User: The target is a nitroreductase family deazaflavin-dependent oxidoreductase from Actinomycetes, and the starting design is a 94-residue minibinder.

Target: MYSWCELVSYKDLNLKYRFFLKLPYFFYNKTTARLYGKKLIQIRTIGRVSQKERRTLLEVIGEIDNAPVVIAGFGEKSDWVLNLRKNPQLEVIWASRNYTSYVEWLNQKDASTILNDYKKRNPNLVKLYESLFQMSWEDFSKLPACILPETK

Starting design: QSIYSPDEVIDLFYKVVSLAVEKKQEDALLALIYIYNQALEDGGDDDDDDDDDDDDDDDDARALGKFRGYLSDPEANRNMWRRLEKLEKYIESQ

Co-folded model of the target and the binder:
């Protein structure tokens, strides 16, 4: 006889929440997808070792000339950053568009400007990030940030 | 030293994701994406050429395996638990 604990196994829990593990694709109902339409971006880079396509979901922290700006919250060691430094051409899925981009890295001054504007728009979320990652918002401007414009 | 098994942390992660979706807490969902991406870090696959798995329809199983592997490190485990508890409290306070 199986106990309730055996019926709620890791596999059963994973199956129960499988819907949420596909975050960029499972928030596609009209209400949820609209909330994330410009706030999230999928990038497709080429793995610097594997040479395989790698998909990464990132937050869009701002826009410059209608191009999305993203930041590497975990620094220069992030695989997507390293991939782009080796192969700077990528595919972008953002705001109902799918386009080819060539990465443009921001200096710290421009990154700080974007982050300050983000903080003005999202003061509670910035407090949450500072608490979760034990890092001041000013220190986030030292992280790699880039613009992903459509090429042509 | 870890206080919690990786499976306990994963259970809490799913609980917090479900709560954030139920309460429509956009801030928490954004934070969860960052936390999830940190745990998955693409570097393992790109720096490890033992990547023989080409089963595309098991992307969720592969991601979950990486997530579990990340949580085997006691410091990563404790940080994840702390972050998830903070997010749970944040969602409940909204």
């Amino acid at each position: 006889m199986y106990s309730w604990c055996e019926l709620v196994s890791y596999k059963d829990l994973n199956l129960k929440y499988r819907f949420f593990l596909k975050l960029p694709y499972f928030f596609y109902n009209k209400t949820t997808a609209r909330l994330y339409g410009k706030k999230l971006i999928q990038i497709r880079t080429i793995g610097r070792v594997s040479q395989k396509e790698r998909r990464t979901l990132l937050e869009v922290i701002g826009e410059i000339d209608n191009a999305p700006v993203v930041i590497a919250g975990f620094g220069e060691k992030s695989d997507w950053v390293l991939n782009l430094r080796k192969n700077p051409q990528l595919e972008v899925i953002w705001a109902s568009r799918n386009y080819t981009s060539y990465v443009e890295w921001l200096n710290q001054k421009d990154a700080s400007t974007i982050l300050n504007d983000y903080k003005k728009r999202n003061p509670n979320l910035v407090k949450l990030y500072e608490s979760l990652f034990q890092m001041s918002w000013e220190d986030f401007s030292k992280l790699p940030a880039c613009i992903l414009p459509e090429t042509k | 030293q870890s206080i919690y098994s990786p499976d306990e942390v994963i259970d809490l992660f799913y609980k917090v994701v479900s709560l954030a979706v139920e309460k429509k807490q956009e801030d928490a969902l954004l934070a969860l994406i960052y936390i999830y991406n940190q745990a998955l870090e693409d570097g393992g696959d790109d720096d490890d050429d033992d990547d023989d798995d080409d089963d595309d329809d098991d992307d969720d199983a592969r991601a979950l395996g990486k997530f579990r592997g990340y949580l085997s490190d006691p410091e990563a485990n404790r940080n994840m638990w702390r972050r998830l508890e903070k997010l749970e409290k944040y969602i409940e306070s909204q």

How does the binder sit?

Advisor: Every structure and binding effect here is a computational prediction, not a measurement. The binder's second helix lies across the target, with L30 and I33 against target L40 and N37 hydrogen-bonded to the backbone of target L57. Binder Y34 hydrogen-bonds to target E59, while I35 and Q38 meet target F133 and F74, respectively. The fourth helix rests on target L128 and L132, and a long run of aspartates pairs with target arginines and lysines.

User: As a first step, does binding survive D45E intact?

Advisor: Yes, it is predicted to stay intact. The swap lengthens an acidic loop side chain, and although the pose shifts, neither version holds a steady contact with the target. The starting design remains the current lead.

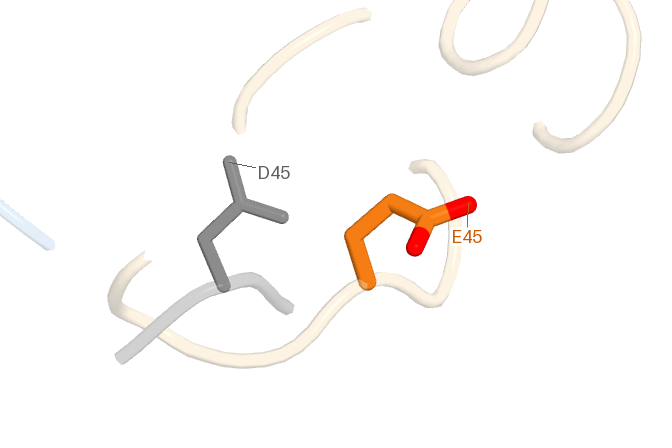
D45E, with the old binder laid onto the new pose, the old side chain gray and the new one orange; target residues, blue in close-ups, are too distant to appear. Only one of the repeated predictions is pictured each time, with dashes for its possible hydrogen bonds; a bond that most other predictions lack is treated as absent in the text.

User: Tell me whether the Q1H variant gains or loses affinity.

Advisor: Neither; predicted affinity is about the same. Neither glutamine nor histidine engages the target from the chain's tip. Elsewhere, binder E26 stops packing against target K39, at no evident cost. Q1 stays.

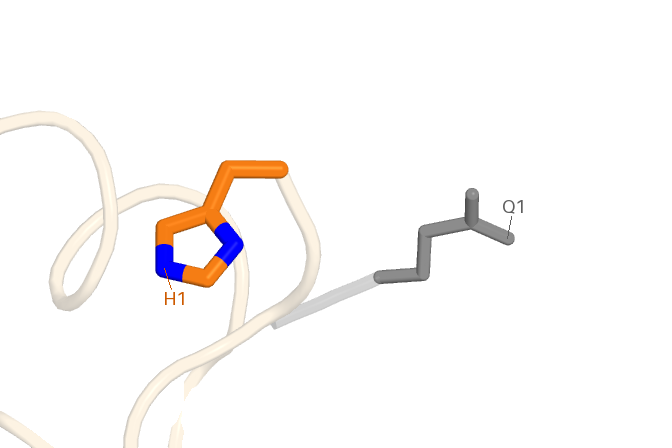
Q1H, with the old binder laid onto the new pose and no target residue near enough to draw.

User: Suppose someone swapped in A31F, Q38R and K86W. Would that be an upgrade?

Advisor: No, a large predicted downgrade, so all are dropped. In the current lead, A31 just grazes target L128, Y129 and L132, Q38 leans on target F74, and K86 hydrogen-bonds to target S131. The variant cannot be placed reliably, so its contacts are unknown. A ring at position 31 may crowd the target helix, but no swap can be singled out.

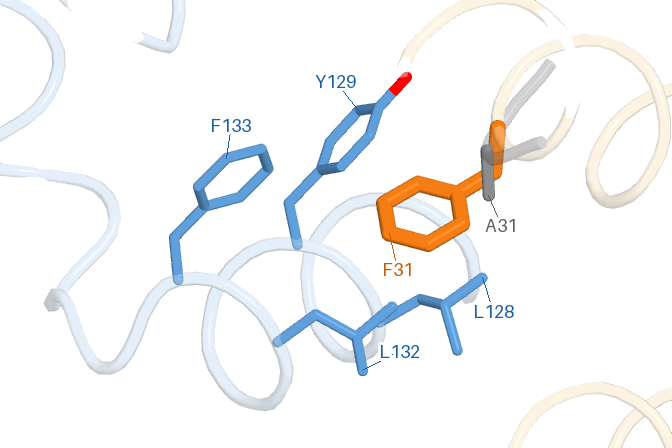
A31F with target L128, Y129, L132 and F133.

User: Does the binder bind better with D46A, R62Q and R83H?

Advisor: No, far worse in the prediction. A46 gives up a loop salt bridge to target R48, while Q62 removes a positive charge near target R54. H83 keeps arginine's backbone hydrogen bond to target L132 but no longer reaches target F133. Hydrogen bonds from binder Y34 to target E59 and binder K86 to target S131 also vanish. Which change matters is unclear, and the current lead stands.

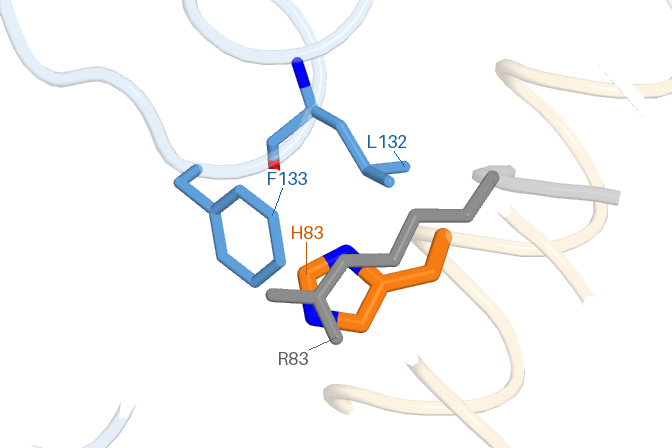
R83H with target L132 and F133.

User: Does binding hold up under D60E?

Advisor: Yes, computed binding is about level. In the third helix, E60 still touches target L21 but loses aspartate's salt bridges to target R18 and K22. The pose shifts and binder D47 pairs with target R54, which may compensate. The swap is not kept.

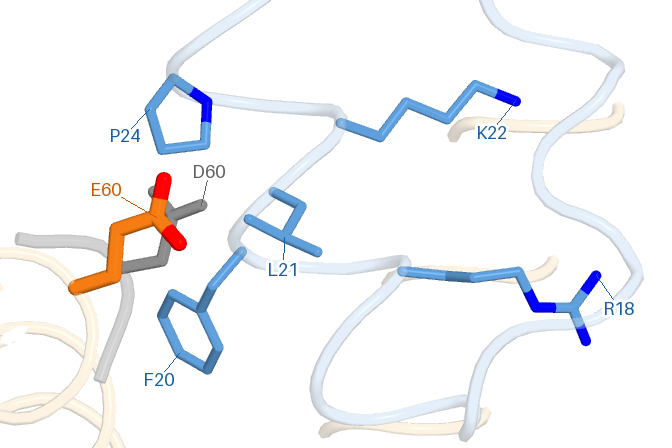
D60E with target R18, F20, L21, K22 and P24.

User: Does the I33Y variant gain or lose affinity?

Advisor: It loses a great deal of predicted affinity. From the second helix, I33 nestles against L40 and L57 on the target's strands, whereas tyrosine meets target F20 in a shifted pose. Binder E26 loses its salt bridge to target K39, and Y34 its hydrogen bond to target E59. The larger, more polar side chain probably fits this leucine patch poorly, and I33 stays.

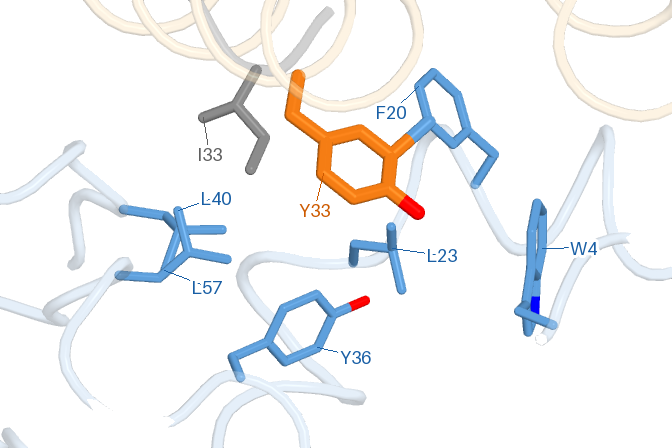
I33Y with target residues including F20, L40 and L57.

User: Would swapping in A31Y, G44N and R83F be an upgrade?

Advisor: No, a steep downgrade is predicted, and none is kept. Beforehand, A31 lies just within reach of target L128, Y129 and L132, loop residue G44 has no steady partner, and R83 holds target L132 and F133. No dependable pose emerges afterward. Another ring at position 31 again suggests crowding, though the other swaps could be responsible.

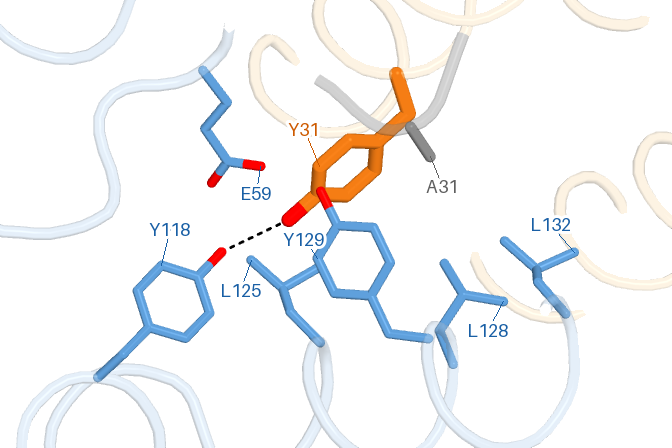
A31Y with target residues including L128, Y129 and L132.

User: Does the binder bind the target better with Y34A?

Advisor: Yes, it is predicted to bind better. Y34, in the second helix, hydrogen-bonds to target E59 and presses against target F74 and Y129. Alanine gives that up and settles against target F133 as the pose shifts. A small side chain may let the helix seat more comfortably, outweighing the lost hydrogen bond. This variant becomes the current lead.

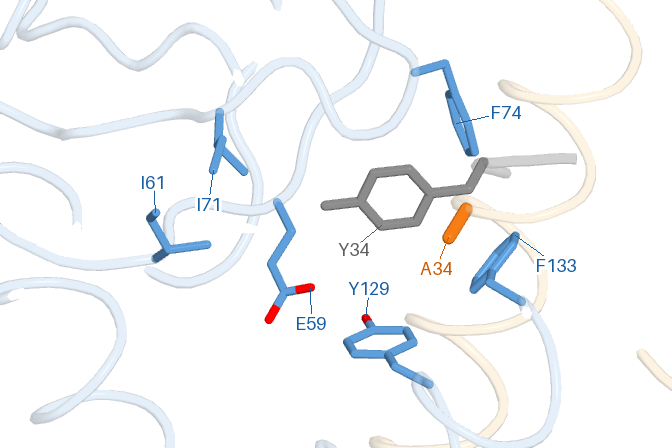
Y34A with target residues including E59, F74, Y129 and F133.

User: Does binding survive L30E, D60Y and K86E intact?

Advisor: No, predicted binding weakens sharply. L30 lies against target L40 and E59, and glutamate replaces that packing with a negative charge beside target E59. Y60 trades a salt bridge to target K22 for a backbone hydrogen bond to target R18, while E86 keeps target S131 but leaves L132. Repulsion at position 30 is a plausible cause, though the swaps come together and the pose moves. The current lead stands.

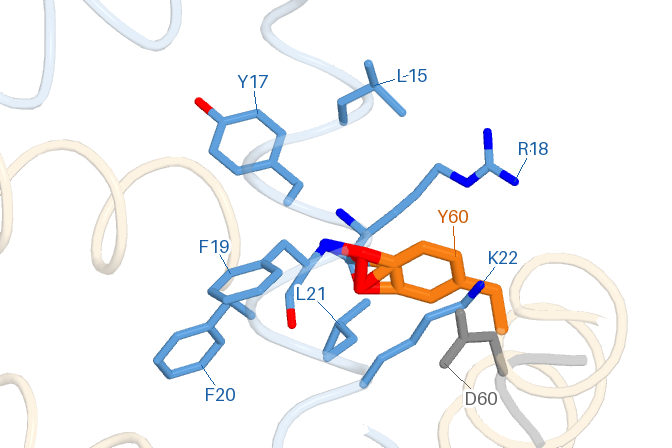
D60Y, with the old binder laid onto the new pose, beside target residues including R18, L21 and K22.

User: Tell me whether D59Q gains or loses affinity.

Advisor: Neither; modelled affinity is essentially unchanged. This third-helix position skims target R54 as aspartate and target R55 as glutamine, so it seems to contribute little either way. D59 stays.

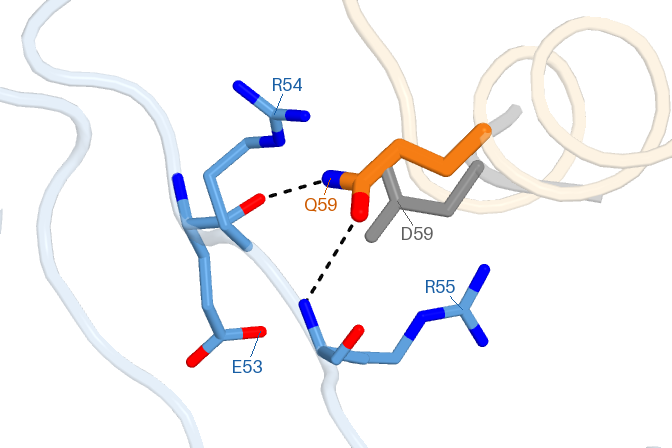
D59Q with target E53, R54 and R55.

User: Suppose the next step brings E26M, Q38K and E41F. Is that an upgrade?

Advisor: No, the prediction is more of a wash. M26 exchanges a salt bridge to target K39 for contact with target Y36, and K38 lies against target F74 and F133 as glutamine does. In the loop, F41 gains target K77 and sheds both a backbone hydrogen bond to target D79 and a like charge beside it. Gains and losses may cancel, and none of the swaps is kept.

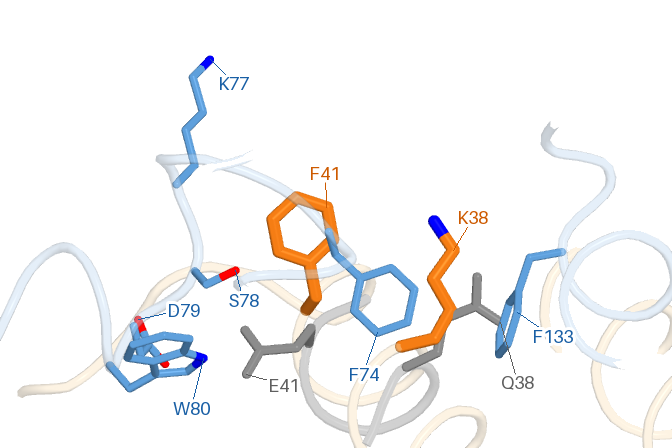
E41F and Q38K with target residues including F74, K77, S78, D79 and F133.

User: Is binding better with Y14K, K66R and R83Q?

Advisor: Yes, predicted binding improves. In a shifted pose, position 14 on the first helix moves from target F19 to Y17. R66 preserves lysine's salt bridge to target D79. Q83 keeps the packing and backbone hydrogen bond at target L132 but releases target F133, while binder R82 gains contact with target Q134. No single swap can take the credit, and all three join Y34A in the current lead.

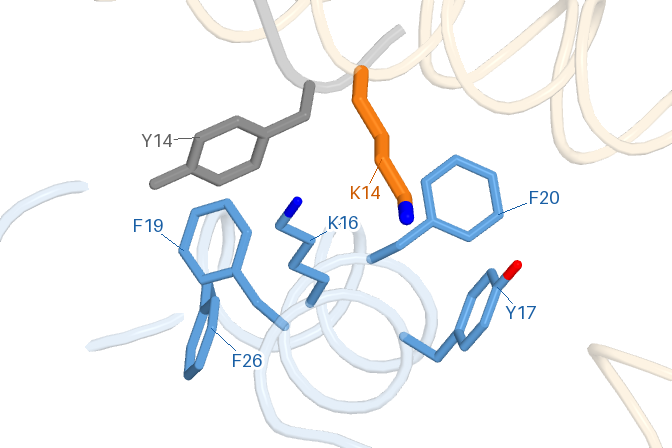
Y14K with target K16, Y17, F19, F20 and F26.

User: Does binding come through D7E intact?

Advisor: Yes, it is expected to be much the same. Neither acid at this first-helix position has a steady target partner, and a new contact between binder K14 and target L13 brings no clear benefit. D7 stays.

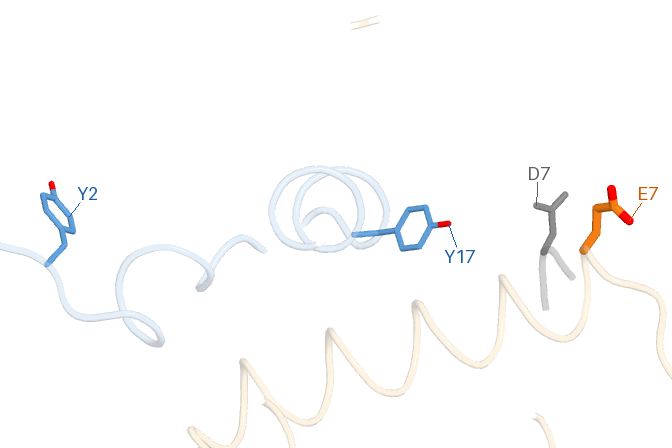
D7E with target Y2 and Y17.

User: Does the binder gain or lose affinity with Y36N?

Advisor: Neither; computed affinity holds level. Binder Y36 rests on target F20 and P24, whereas the smaller asparagine only brushes target L23. As the pose shifts, binder F13 also leaves target F20, and E41 meets target T56. The contacts do not explain why losing this aromatic packing costs so little. The swap is left out.

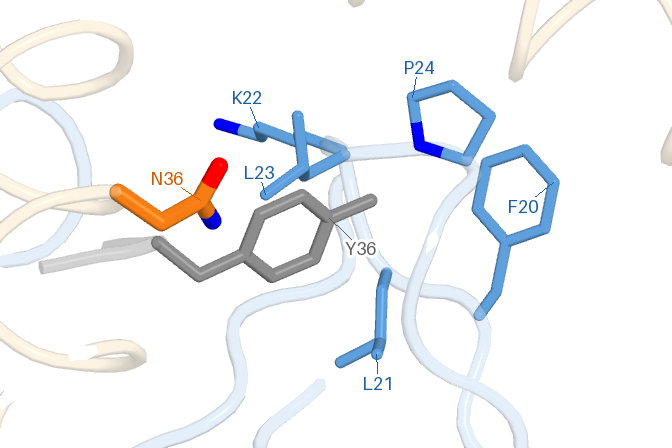
Binder Y36N with target F20, L21, K22, L23 and P24.

User: Suppose someone swapped in D7E, D52S and D57E. Would that improve binding?

Advisor: No, it is a predicted wash. Binder positions 7 and 57 have no steady target contact before or after, and S52 in the loop only edges up to target K52. The current lead is unchanged.

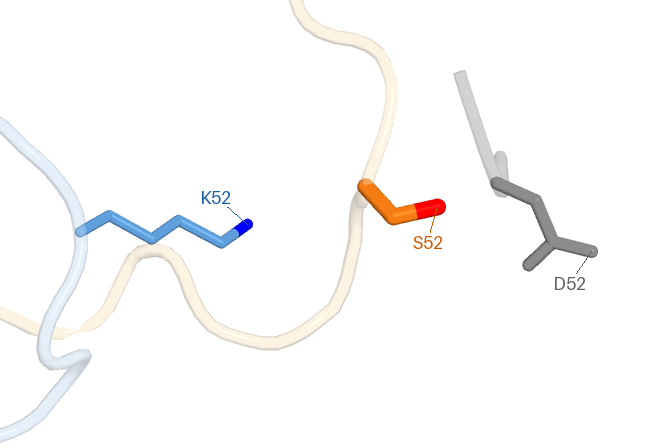
Binder D52S near target K52, with the old binder laid onto the new pose.

User: Does the binder do better with D7E, D48G and R68D?

Advisor: No, modelled binding is about the same. None of the original residues holds the target steadily. Afterward, E7 grazes target K16, G48 stays free, and D68 in the third helix touches target L13 and hydrogen-bonds to target Y17. These additions come with a shifted pose and no net gain, so the swaps are set aside.

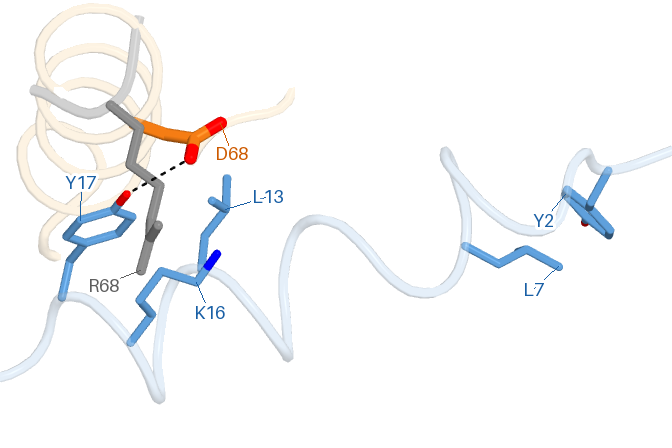
R68D with target Y2, L7, L13, K16 and Y17.

User: Does binding survive G44H, D56R and D60G?

Advisor: Yes, intact by prediction, though no stronger. H44 turns a glancing loop contact into a backbone hydrogen bond with target D79, and R56 loses a faint touch on target R55. G60 abandons target L21 and K22, salt bridge included, again suggesting that the charge pairing at position 60 is dispensable. None is carried forward.

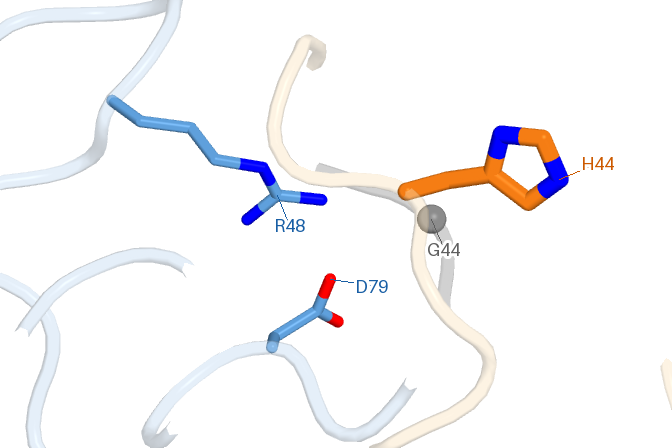
G44H with target R48 and D79.

User: Tell me whether D48M, R68M and L87V together gain or lose affinity.

Advisor: Neither; expected affinity hardly moves. From previously unengaged positions, M48 reaches target V49 and M68 reaches target Y17. In the fourth helix, position 87 switches from target L128 to L132. The pose shifts and binder I35 loses target F133, perhaps offsetting the new nonpolar contacts. The current lead stands.

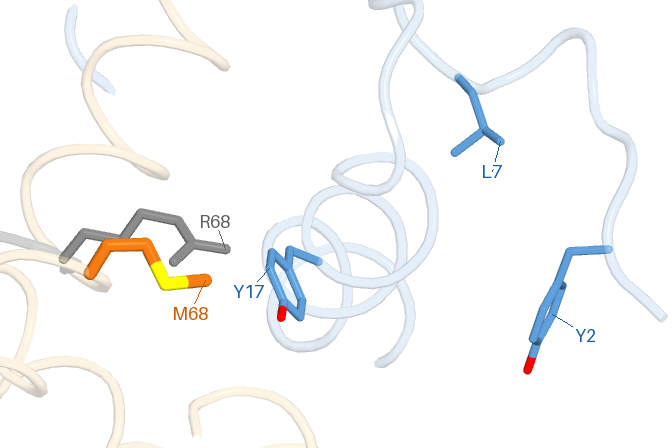
R68M with target Y2, L7 and Y17.

User: Which design comes out best overall?

Advisor: The one carrying Y14K, Y34A, K66R and R83Q. It is predicted to bind better than the start, with a confidently modelled interface.

Final design: QSIYSPDEVIDLFKKVVSLAVEKKQEDALLALIAIYNQALEDGGDDDDDDDDDDDDDDDDARALGRFRGYLSDPEANRNMWRQLEKLEKYIESQ

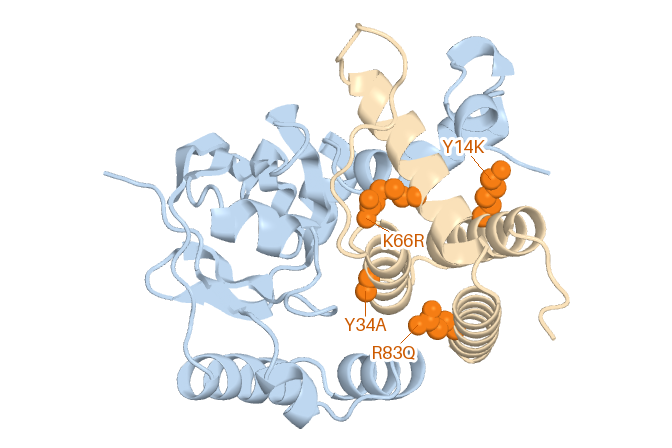
The whole final complex, with the target pale blue, the binder pale orange and side chains that differ from the start as orange spheres.

User: What does this target want from a binder?

Advisor: The predictions favor a second helix with compact nonpolar side chains: L30 and I33 against target L40, and A34 and I35 against target F133. Alanine in place of tyrosine at 34 is the only gain traced to a single swap. Nearby, polar N37 hydrogen-bonds to the backbone of target L57.

On the favored design's fourth helix, L87 and Y90 offer nonpolar surface to target L128, while R82, Q83 and K86 donate hydrogen bonds around target S131 and L132. Binder K14 lies against target Y17, and positive R66 pairs with target D79, though K14, R66 and Q83 are supported only as a set. Swaps at position 7 and at several of the aspartates make little predicted difference, and extra contacts alone do not ensure a gain.

The predictions argue against tyrosine at 33 and, less certainly because other swaps accompany them, against aromatic rings at 31 and a negative charge at 30 beside target E59.